The target was a tetratricopeptide repeat protein from an Armatimonadota bacterium.

Target sequence: MGAQPAREEMDARYARGVELRINGQYDEAIQILDSILEADPGHVQARHEKALALCYSGLFDESIAEFERVREEAPDFLQARNNLGLTYAMLGMNDEAKAEFQFVLARDPNNEVALKNIVYFQ

Starting nanobody, numbered sequentially along the chain: EVQLVESGGGLVQPGGSLRLSCTASGMISDSQFMGWYRQAPGNQRELAATILGSGRKIYADSVKGRFTISRDKNTVYLQMNSLKPEDTAVYYCHLLADLREGELELYWGQGTQVTVSS

Modelled complex:
């Protein structure tokens, strides 16, 4: 059986990947999220979760690359834009962080996360 | 609500040392990143050092070999050796939390002044 998993199985894998990340099991989270992305490379939520797991495992270059792919695929996914901005900030990439928060505020002027953070990177 | 309280700033001569500490209170986990940014007069706030939940440490190039970050549960420390006038800044403790909804949240302390002059 080499067919792609049914939607219900993919949703279960996604939920498991999120649980693994929350529990600090980043390598395992990345592994299951990669299985989702192999079947559906456009699964934006799984890519976002992989970027978070990469960030927290200290693989920042890979994390940023995955967040940037999320940005390319879903530029108005504002949660992911804020997360990318904060990941840039953790590396001292202040101009890049500021640009992400500015984009969020251009789309959602009342975005509390972006409003809170932009003041620190001006 | 997370709150961060810094201490340990002060006035020192060039070549001197200071140790900053920052204690976090509120809903804290071991996986959260803690660290230090600094802001010199007229400059943007910039990373000095951060320590990840894994224990991995990140330093700005300008402080490598002179500063050491460490963490004991909810308290992060910055040992600053061989201080230079260029290190004069307000040092801000920060904490990055991973929220269950896949949203990162960044908290800041109020800052502690470090002044390096003769």
């Amino acid at each position: 059986m080499g067919a792609q998993p049914a939607r219900e199985e993919m949703d279960a894998r996604y939920a498991r990947g999120v649980e693994l990340r929350i529990n600090g099991q980043y390598d395992e989270a990345i592994q299951i999220l990669d299985s989702i992305l192999e079947a559906d490379p456009g699964h934006v939520q799984a890519r976002h979760e992989k970027a978070l797991a990469l960030c927290y495992s200290g693989l920042f270059d890979e994390s940023i690359a995955e967040f940037e792919r999320v940005r390319e695929e879903a530029p108005d996914f504002l949660q992911a834009r804020n997360n990318l901005g904060l990941t840039y900030a953790m590396l001292g990439m202040n101009d890049e962080a500021k640009a992400e928060f500015q984009f969020v505020l251009a789309r959602d002027p009342n975005n509390e996360v972006a409003l809170k953070n932009i003041v620190y990177f001006q | 609500e997370v709150q961060l309280v810094e201490s340990g700033g002060g006035l020192v001569q060039p070549g001197g040392s200071l140790r900053l500490s920052c204690t976090a209170s509120g809903m804290i986990s071991d996986s959260q990143f803690m660290g230090w940014y600094r802001q010199a007069p007229g400059n943007q706030r910039e990373l000095a050092a951060t320590i990840l939940g894994s224990g991995r440490k990140i330093y700005a190039d300008s402080v490598k070999g002179r500063f050491t970050i460490s963490r004991d549960k909810n308290t992060v420390y910055l040992q600053m050796n061989s201080l230079k006038p260029e290190d004069t800044a307000v040092y801000y403790c920060h904490l990055l939390a991973d929220l269950r909804e896949g949203e990162l949240e960044l908290y800041w302390g109020q800052g502690t002044q470090v002044t390096v002059s003769s």

Every structure and binding outcome described here was computed rather than measured.

The first step applied p.Ser31His/p.Thr50Tyr/p.Gly102Trp to the starting binder, the initial reference. Ser31 (CDR1) had grazed target Tyr26 and Tyr56, Thr50 (CDR2) had grazed target Met90, and the Gly102 backbone (CDR3) had hydrogen-bonded to target Gln79 and Asn83. Predicted binding under these swaps was severely impaired. His31 met target Asn23 and Gly24, Tyr50 met Phe60 and Met90, and Trp102 added Glu49, but other CDR2 residues lost target Gly58 and Phe60. The added bulk may have displaced that loop, although no single swap could be blamed.

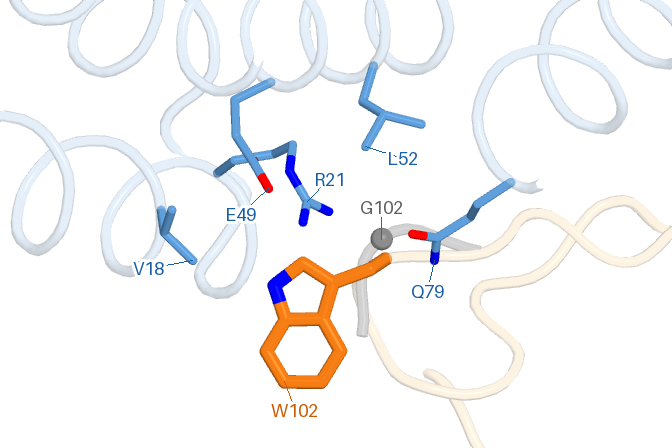
The p.Gly102Trp site with target Arg21, Glu49, Leu52 and Gln79, showing the old side chain in gray, the new one in orange and target residues in blue. Dashes in these pictures mark polar contacts in a single prediction; the text goes by what most predictions agree on, which may be fewer bonds.

Step 2 was p.Glu101Gly, at a CDR3 residue whose backbone had hydrogen-bonded to target Gln79. With this swap introduced, predicted affinity held steady. Glycine kept the bond, suggesting that the glutamate side chain had contributed little.

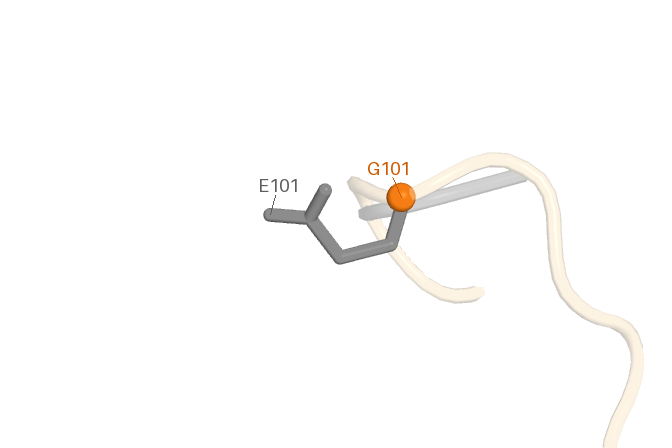
The p.Glu101Gly site, with no target residue near enough to be drawn.

Step 3, p.Leu52Val, shortened a CDR2 side chain that had rested on target Phe60. Against the reference, it likely tied on binding. Valine retained Phe60 and also touched target Gly58, so a smaller side chain apparently sufficed.

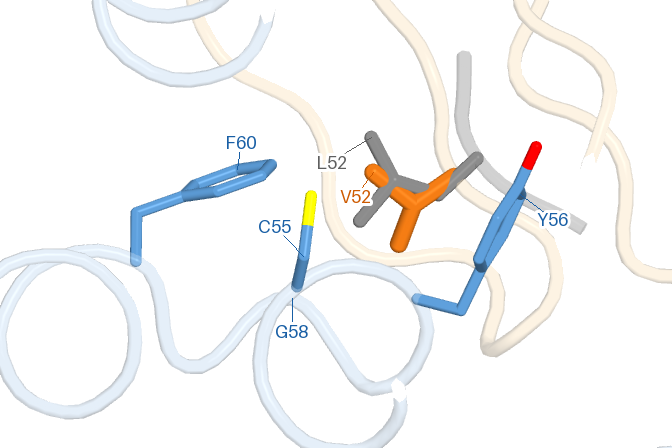
The p.Leu52Val site with target Cys55, Tyr56, Gly58 and Phe60.

In step 4, p.Thr50Arg replaced the threonine lying lightly against target Met90. When it was put into the binder, modelled affinity fell sharply. Arg50 reached target Phe60, but binder Phe33 lost target Cys55, and binder Leu96 lost Met90 and its backbone bond to Tyr56. A long, charged side chain probably fitted this nonpolar patch poorly and disturbed its neighbours.

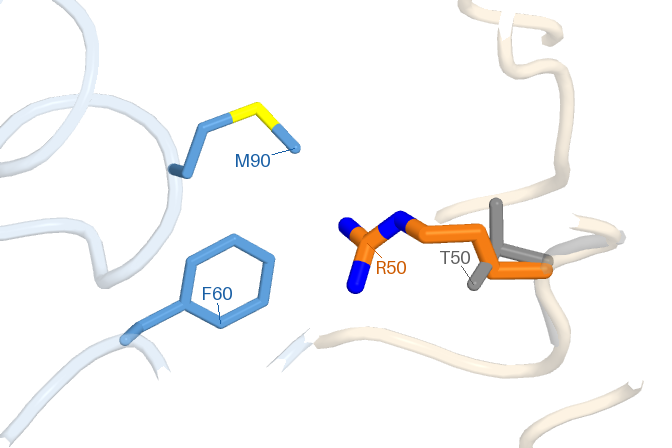
The p.Thr50Arg site with target Phe60 and Met90, the old binder being superposed on the new pose.

Step 5, p.Leu52Phe, placed an aromatic ring where binder Leu52 had contacted target Phe60. Binding was predicted to be preserved. Phenylalanine made the same contact, and together with the valine result this suggested a position tolerant of different sizes.

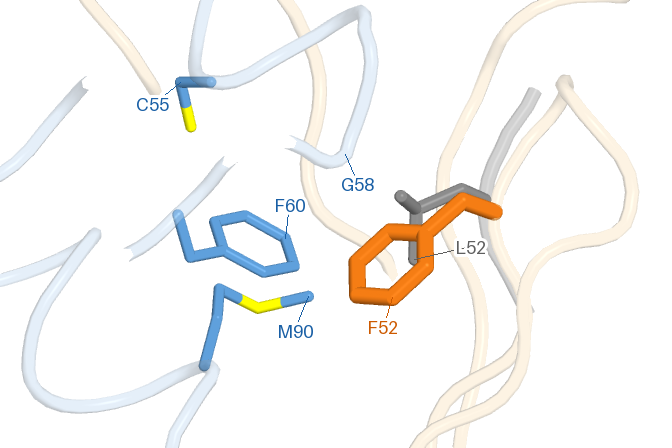
The p.Leu52Phe site with target Cys55, Gly58, Phe60 and Met90.

Step 6 combined p.Thr50Ala/p.Glu103Tyr/p.Glu105Gly. Thr50 had skimmed target Met90, while in CDR3 Glu103 had lain against target Gln79 and Val113 and Glu105 had formed a salt bridge with target Lys116. With these swaps introduced, computed affinity fell. Ala50 and Gly105 made no stable contact, Tyr103 kept only Gln79, and the binder's Leu96 backbone released target Tyr56. Removal of the charge pair was one plausible cost among several.

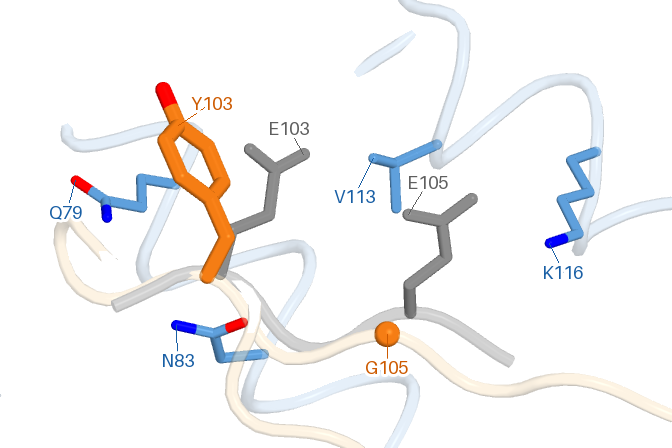
The p.Glu103Tyr and p.Glu105Gly sites with target Gln79, Asn83, Val113 and Lys116.

Step 7, p.Leu106Val, altered a CDR3 residue that had packed against target Leu86 and Phe121 and bonded through its backbone to Lys116. Against the reference, it was predicted to lose on binding. Valine kept Leu86 and Lys116 but no longer reached Phe121, and the backbone bond from binder Leu96 to target Tyr56 disappeared. The shorter side chain may have seated the loop less well.

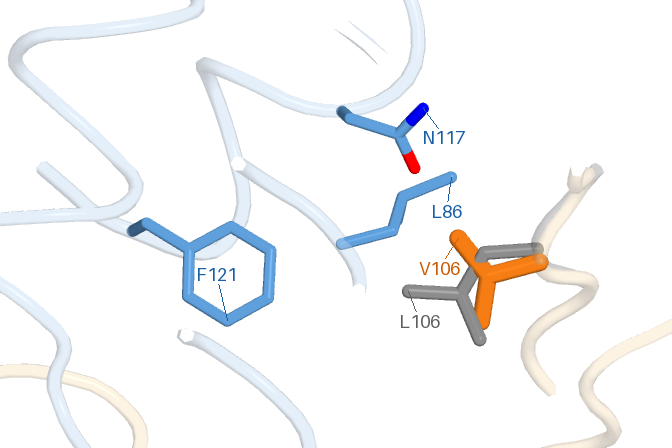
The p.Leu106Val site with target Leu86, Asn117 and Phe121.

Step 8 was p.Gln32Glu/p.Leu96Trp/p.Leu99Val. Gln32 (CDR1) and Leu99 (CDR3) had brushed target Tyr56 and Arg21, respectively, while Leu96 (CDR3) had covered target Leu86 and Met90 and bonded through its backbone to Tyr56. When these swaps were made, predicted affinity dropped. Glu32 settled against Tyr56, Val99 had no lasting partner, and Trp96 gained Cys55 but gave up Leu86 and the backbone bond. Binder Phe33, Leu52 and His94 also lost contacts, possibly through crowding by the indole.

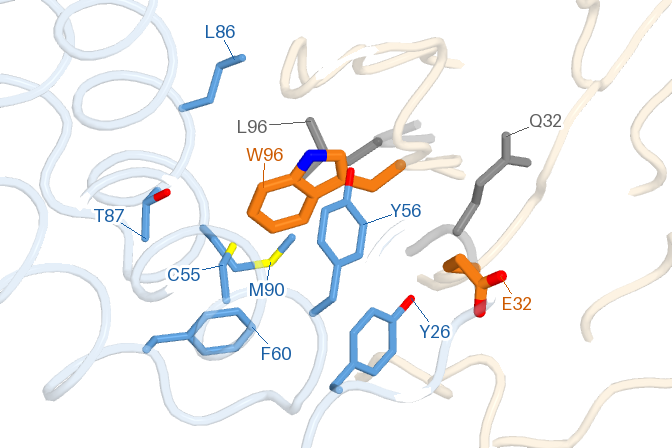
The p.Leu96Trp and p.Gln32Glu sites with target Tyr26, Cys55, Tyr56, Leu86 and Met90.

Step 9 introduced p.Phe33Asn/p.Leu96Phe/p.Glu105Asp. Phe33 (CDR1) had spanned target Cys55, Tyr56, Phe60 and Met90, Leu96 had engaged target Tyr56, Leu86 and Met90, and Glu105 had paired with target Lys116. Modelled binding under these swaps was greatly impaired. Asp105 kept the salt bridge, but Asn33 touched only Tyr56, and Phe96 lost Leu86 and its backbone bond while gaining Cys55. Framework Tyr37 and Arg45 lost their hydrogen bonds to the target. A small polar amide probably covered the hydrophobic patch poorly, though its effect was not isolated.

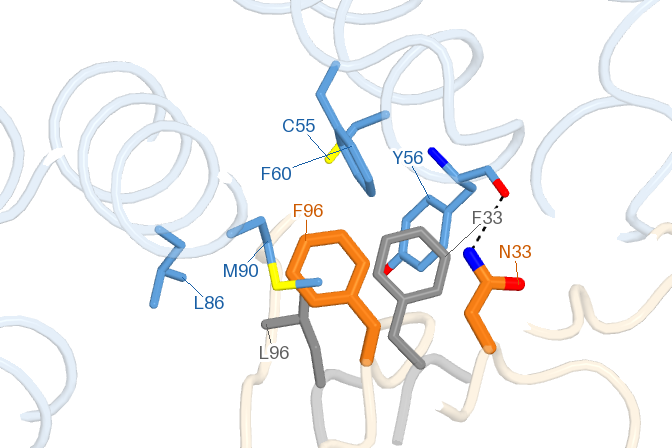
The p.Leu96Phe and p.Phe33Asn sites with target Cys55, Tyr56, Phe60, Leu86 and Met90.

Step 10, p.Gly102Ser, added a side chain where only the backbone had bonded to target Gln79 and Asn83. With it introduced, predicted affinity rose, and this design became the reference. Serine kept those bonds and formed new ones to target Arg21 and Glu49. Elsewhere, binder Ser31 bonded to target Tyr26, and binder Arg100 paired with target Glu19. A small hydroxyl, able to donate and accept hydrogen bonds, appeared to suit this charged site.

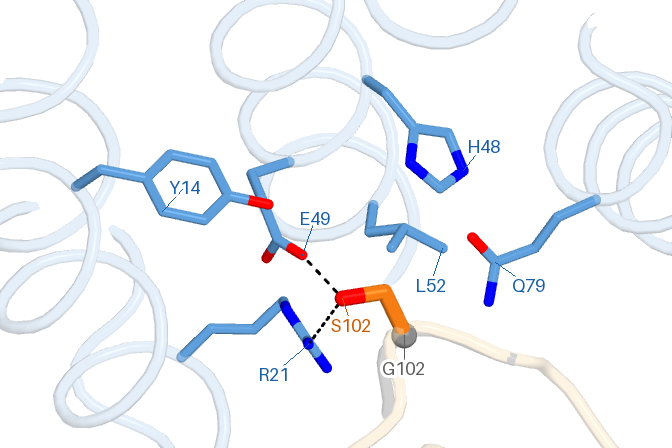
The p.Gly102Ser site with target Arg21, His48, Glu49 and Gln79.

In step 11, p.Leu104Tyr replaced a CDR3 leucine nestled among target Leu52, Tyr56, Asn83 and Leu86, with its backbone bonded to Asn83. Against the Ser102 reference, it likely lost on binding. Tyrosine retained all of these partners and added a hydrogen bond to target Thr87, so the contacts did not explain the decline. A rigid ring may have strained the pocket.

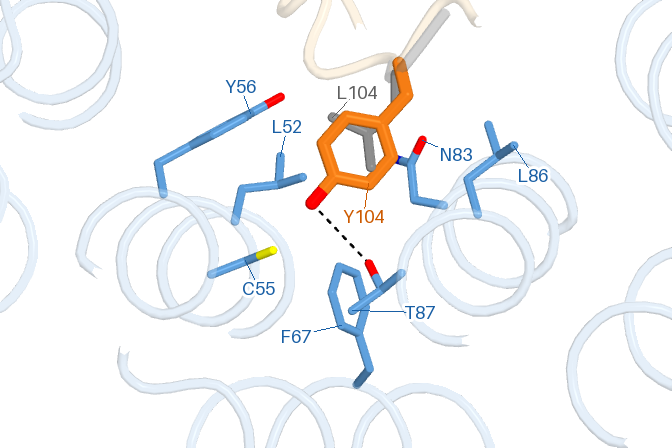
The p.Leu104Tyr site with target Leu52, Tyr56, Asn83, Leu86 and Thr87.

Step 12, p.Asp98Phe, changed a CDR3 residue that had formed a salt bridge with target Arg21 and leaned on Tyr56. When it was put into the binder, computed affinity fell steeply. Phenylalanine kept only Tyr56, and the bonds from binder Ser31 to target Tyr26 and from binder Leu106 to target Lys116 were lost. The charge pair had probably helped anchor CDR3 in a way that a ring could not.

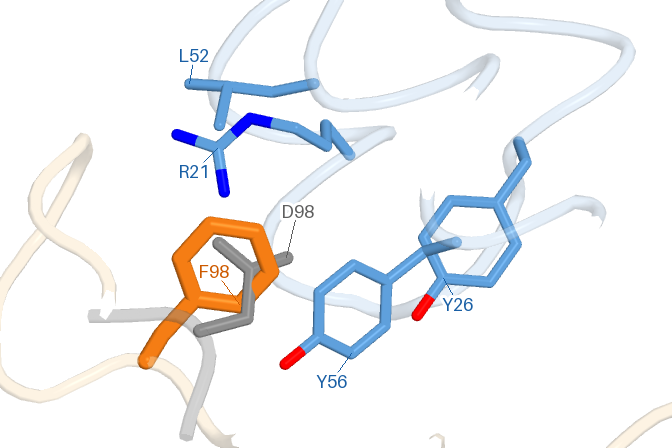
The p.Asp98Phe site with target Arg21, Tyr26, Leu52 and Tyr56.

Step 13 made p.Leu96Ile/p.Leu104Asp/p.Tyr107Leu, all in CDR3. Leu96 had engaged target Tyr56, Leu86 and Met90, Leu104 had filled the adjoining pocket, and Tyr107 had grazed target Lys116. Binding under these swaps was predicted to be severely impaired. Ile96 retained only Met90, neither Asp104 nor Leu107 held a contact, and binder Glu103 came close to the like-charged target Glu112. Placing a carboxylate at a largely hydrophobic pocket was a likely contributor.

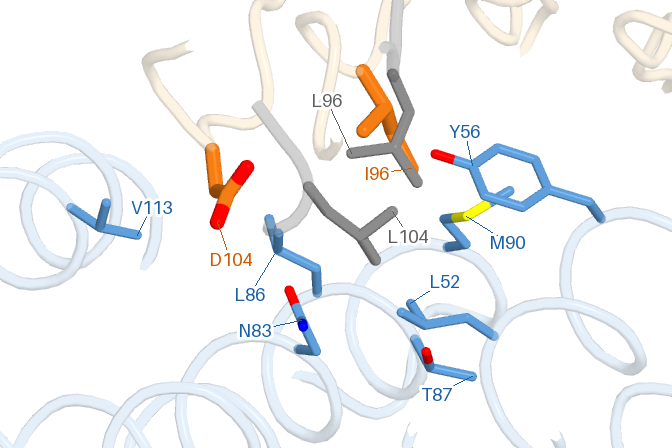
The p.Leu104Asp and p.Leu96Ile sites with target Leu52, Tyr56, Asn83, Leu86 and Met90.

Step 14 made p.Ser31Asn/p.Leu52Thr/p.Glu103Gln. In the reference, Ser31 had hydrogen-bonded to target Tyr26, Leu52 had rested on target Phe60, and Glu103 had only skimmed target Gln79, Asn83 and Val113. With these swaps introduced, modelled affinity rose, and all were carried into the new reference. Asn31 packed against Tyr26, Thr52 kept Phe60, and Gln103 bonded to Asn83 while lying against Val113. Binder Tyr37 gained a bond to target Asn94, and binder Thr50 one to the target's Met90 backbone. A neutral amide may have suited position 103 better than an acid, but the credit could not be apportioned.

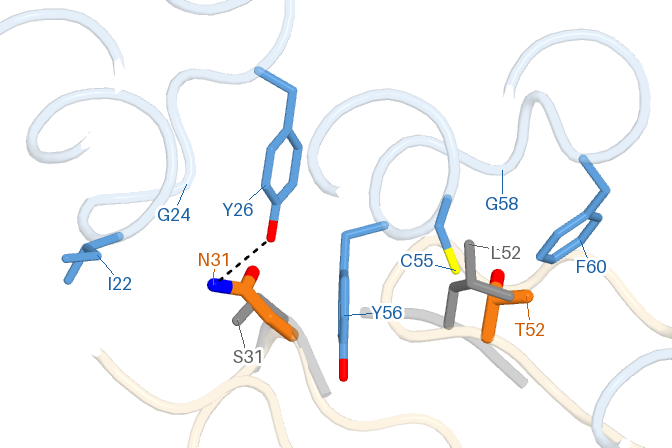
The p.Ser31Asn and p.Leu52Thr sites with target Tyr26, Tyr56, Gly58 and Phe60.

Step 15 was p.Leu96Tyr/p.Asp98Gly/p.Leu104Ser. The original residues had all contacted target Tyr56, with Leu96 also on Leu86 and Met90, Asp98 paired with Arg21, and Leu104 in its pocket. Against the reference, this combination was predicted to lose on binding. Tyr96 gained Cys55 but lost Leu86 and its backbone bond, Gly98 gave up the salt bridge, and Ser104 bonded to Tyr56 but no longer reached target Leu52. The missing charge pair and an underfilled pocket could each have contributed.

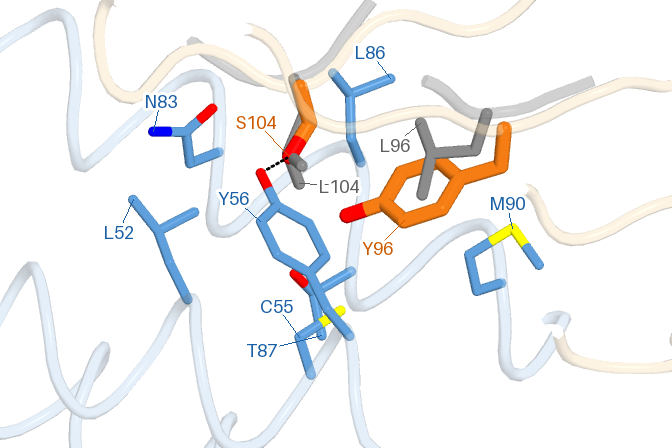
The p.Leu104Ser and p.Leu96Tyr sites with target Leu52, Cys55, Tyr56, Leu86 and Met90.

Step 16, p.Leu96Asp, changed only the leucine that had covered target Leu86 and Met90 and bonded through its backbone to Tyr56. When it was put into the binder, predicted affinity fell markedly. Aspartate bonded to Tyr56 and touched Met90 but left Leu86. Binder Tyr37 lost target Asn94 and Phe121, and binder Thr50 lost its bond to target Met90. The hydrogen bond probably could not repay the cost of burying a charge against nonpolar side chains.

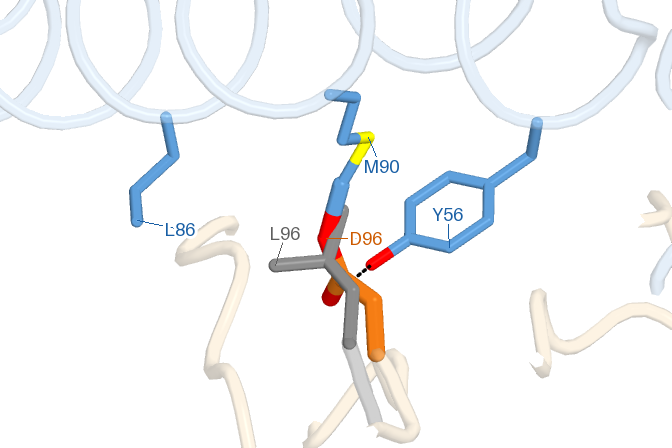
The p.Leu96Asp site with target Tyr56, Leu86 and Met90.

In step 17, p.Phe33Ile replaced the CDR1 ring that had spanned target Cys55, Tyr56, Phe60 and Met90. Computed binding under this swap was improved, and the design became the reference. Isoleucine kept the same partners, while binder Arg56 lost target Phe60 and binder Arg100 lost its salt bridge to target Glu19. The contacts thus did not account for the gain, although a more compact hydrophobic side chain may have fitted more comfortably.

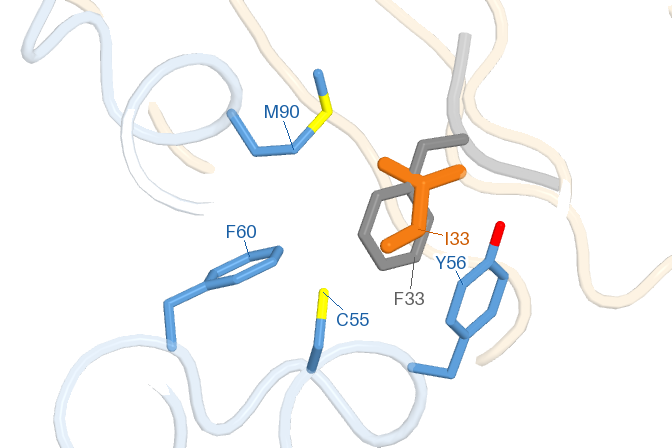
The p.Phe33Ile site with target Cys55, Tyr56, Phe60 and Met90.

Step 18 combined p.Ser54Arg/p.Leu96Tyr/p.Arg100Val. Ser54 (CDR2) had brushed target Ser57, Leu96 had engaged target Tyr56, Leu86 and Met90, and Arg100 (CDR3) had lain against target Ile22. With these swaps introduced, predicted affinity held steady. Arg54 reached target Tyr26 and formed a salt bridge with Asp27, Tyr96 kept Leu86 and Met90 but lost Tyr56, and Val100 had no stable partner. The new charge pair may have offset the losses, or tyrosine may have been tolerable at position 96 in this background.

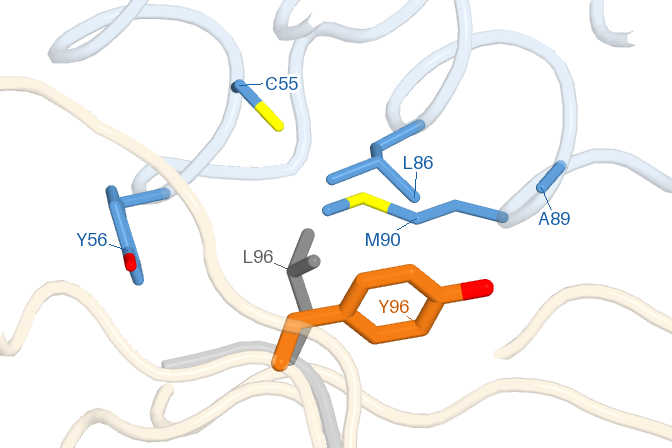
The p.Leu96Tyr site with target Cys55, Tyr56, Leu86, Ala89 and Met90.

Step 19 was p.Ile58Asn/p.Leu104Met/p.Leu106Ile. Ile58 (CDR2) had contacted target Phe60 and Leu91, Leu104 had occupied the pocket beside target Tyr56, and Leu106 had engaged target Leu86, Lys116 and Phe121. Against the reference, these swaps likely tied on binding. Asn58 only grazed Phe60 and Ile106 kept just Leu86, whereas Met104 retained the leucine's partners and extended to target Cys55 and Phe67. Deeper filling by the flexible methionine may have balanced the weaker contacts elsewhere.

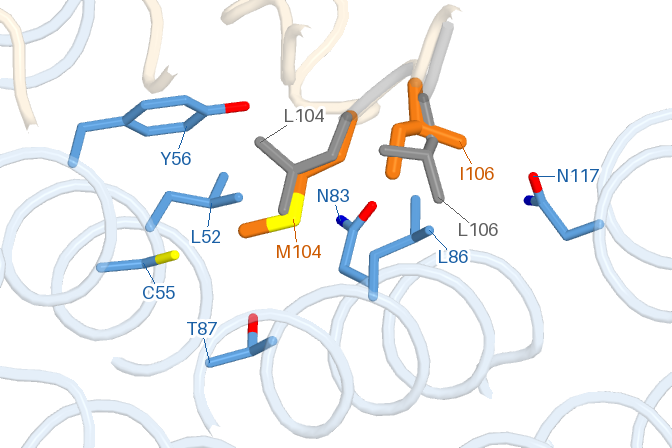
The p.Leu104Met and p.Leu106Ile sites with target Leu52, Cys55, Tyr56, Asn83 and Leu86.

The best design overall was that of step 17, carrying p.Ser31Asn/p.Phe33Ile/p.Leu52Thr/p.Gly102Ser/p.Glu103Gln. Its interface was modelled with confidence, and it was predicted to bind far better than the starting nanobody.

Final sequence: EVQLVESGGGLVQPGGSLRLSCTASGMISDNQIMGWYRQAPGNQRELAATITGSGRKIYADSVKGRFTISRDKNTVYLQMNSLKPEDTAVYYCHLLADLRESQLELYWGQGTQVTVSS

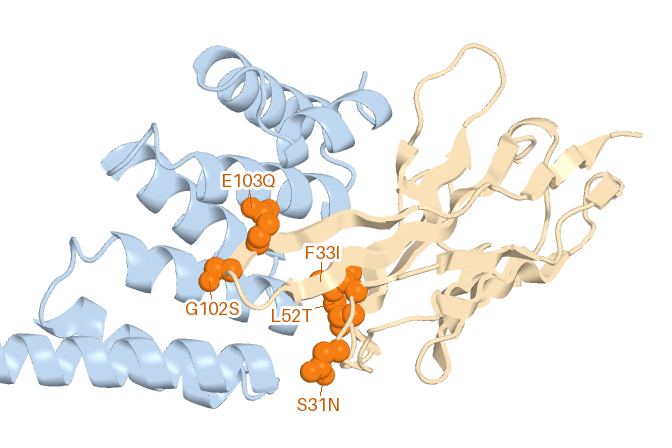
The whole final complex, with the target in pale blue, the binder in pale orange and the side chains that differ from the start as orange spheres.

Overall, the predictions favored moderately sized hydrophobic side chains over the target surface formed by Leu52, Cys55, Tyr56, Phe60, Leu86, Met90 and Phe121. On the binder, this meant isoleucine at 33 and leucine at 96, 104 and 106, with methionine at 104 tolerated in one combination. Around that core they favored polar partners: Asp98 for target Arg21, Ser102 for target Arg21 and Glu49, and, on less isolated evidence, Gln103 for target Asn83 and an acid at 105 for target Lys116. Binder Thr50 was best left unchanged, whereas positions 52 and 101 were permissive. The CDR3 backbone bonds to target Tyr56, Gln79 and Asn83 and the contacts of framework Tyr37, Gln44, Arg45, Leu47 and Trp108 completed the modelled interface.

The predictions disfavored charge in the hydrophobic core, at binder positions 50 and 96 and probably 104, as well as a ring in place of Asp98 or Leu104 and shortening of Leu106 to valine. Aromatic residues at 96 never accompanied a predicted gain, and a new hydrogen bond did not rescue a side chain that otherwise seemed ill suited to its site.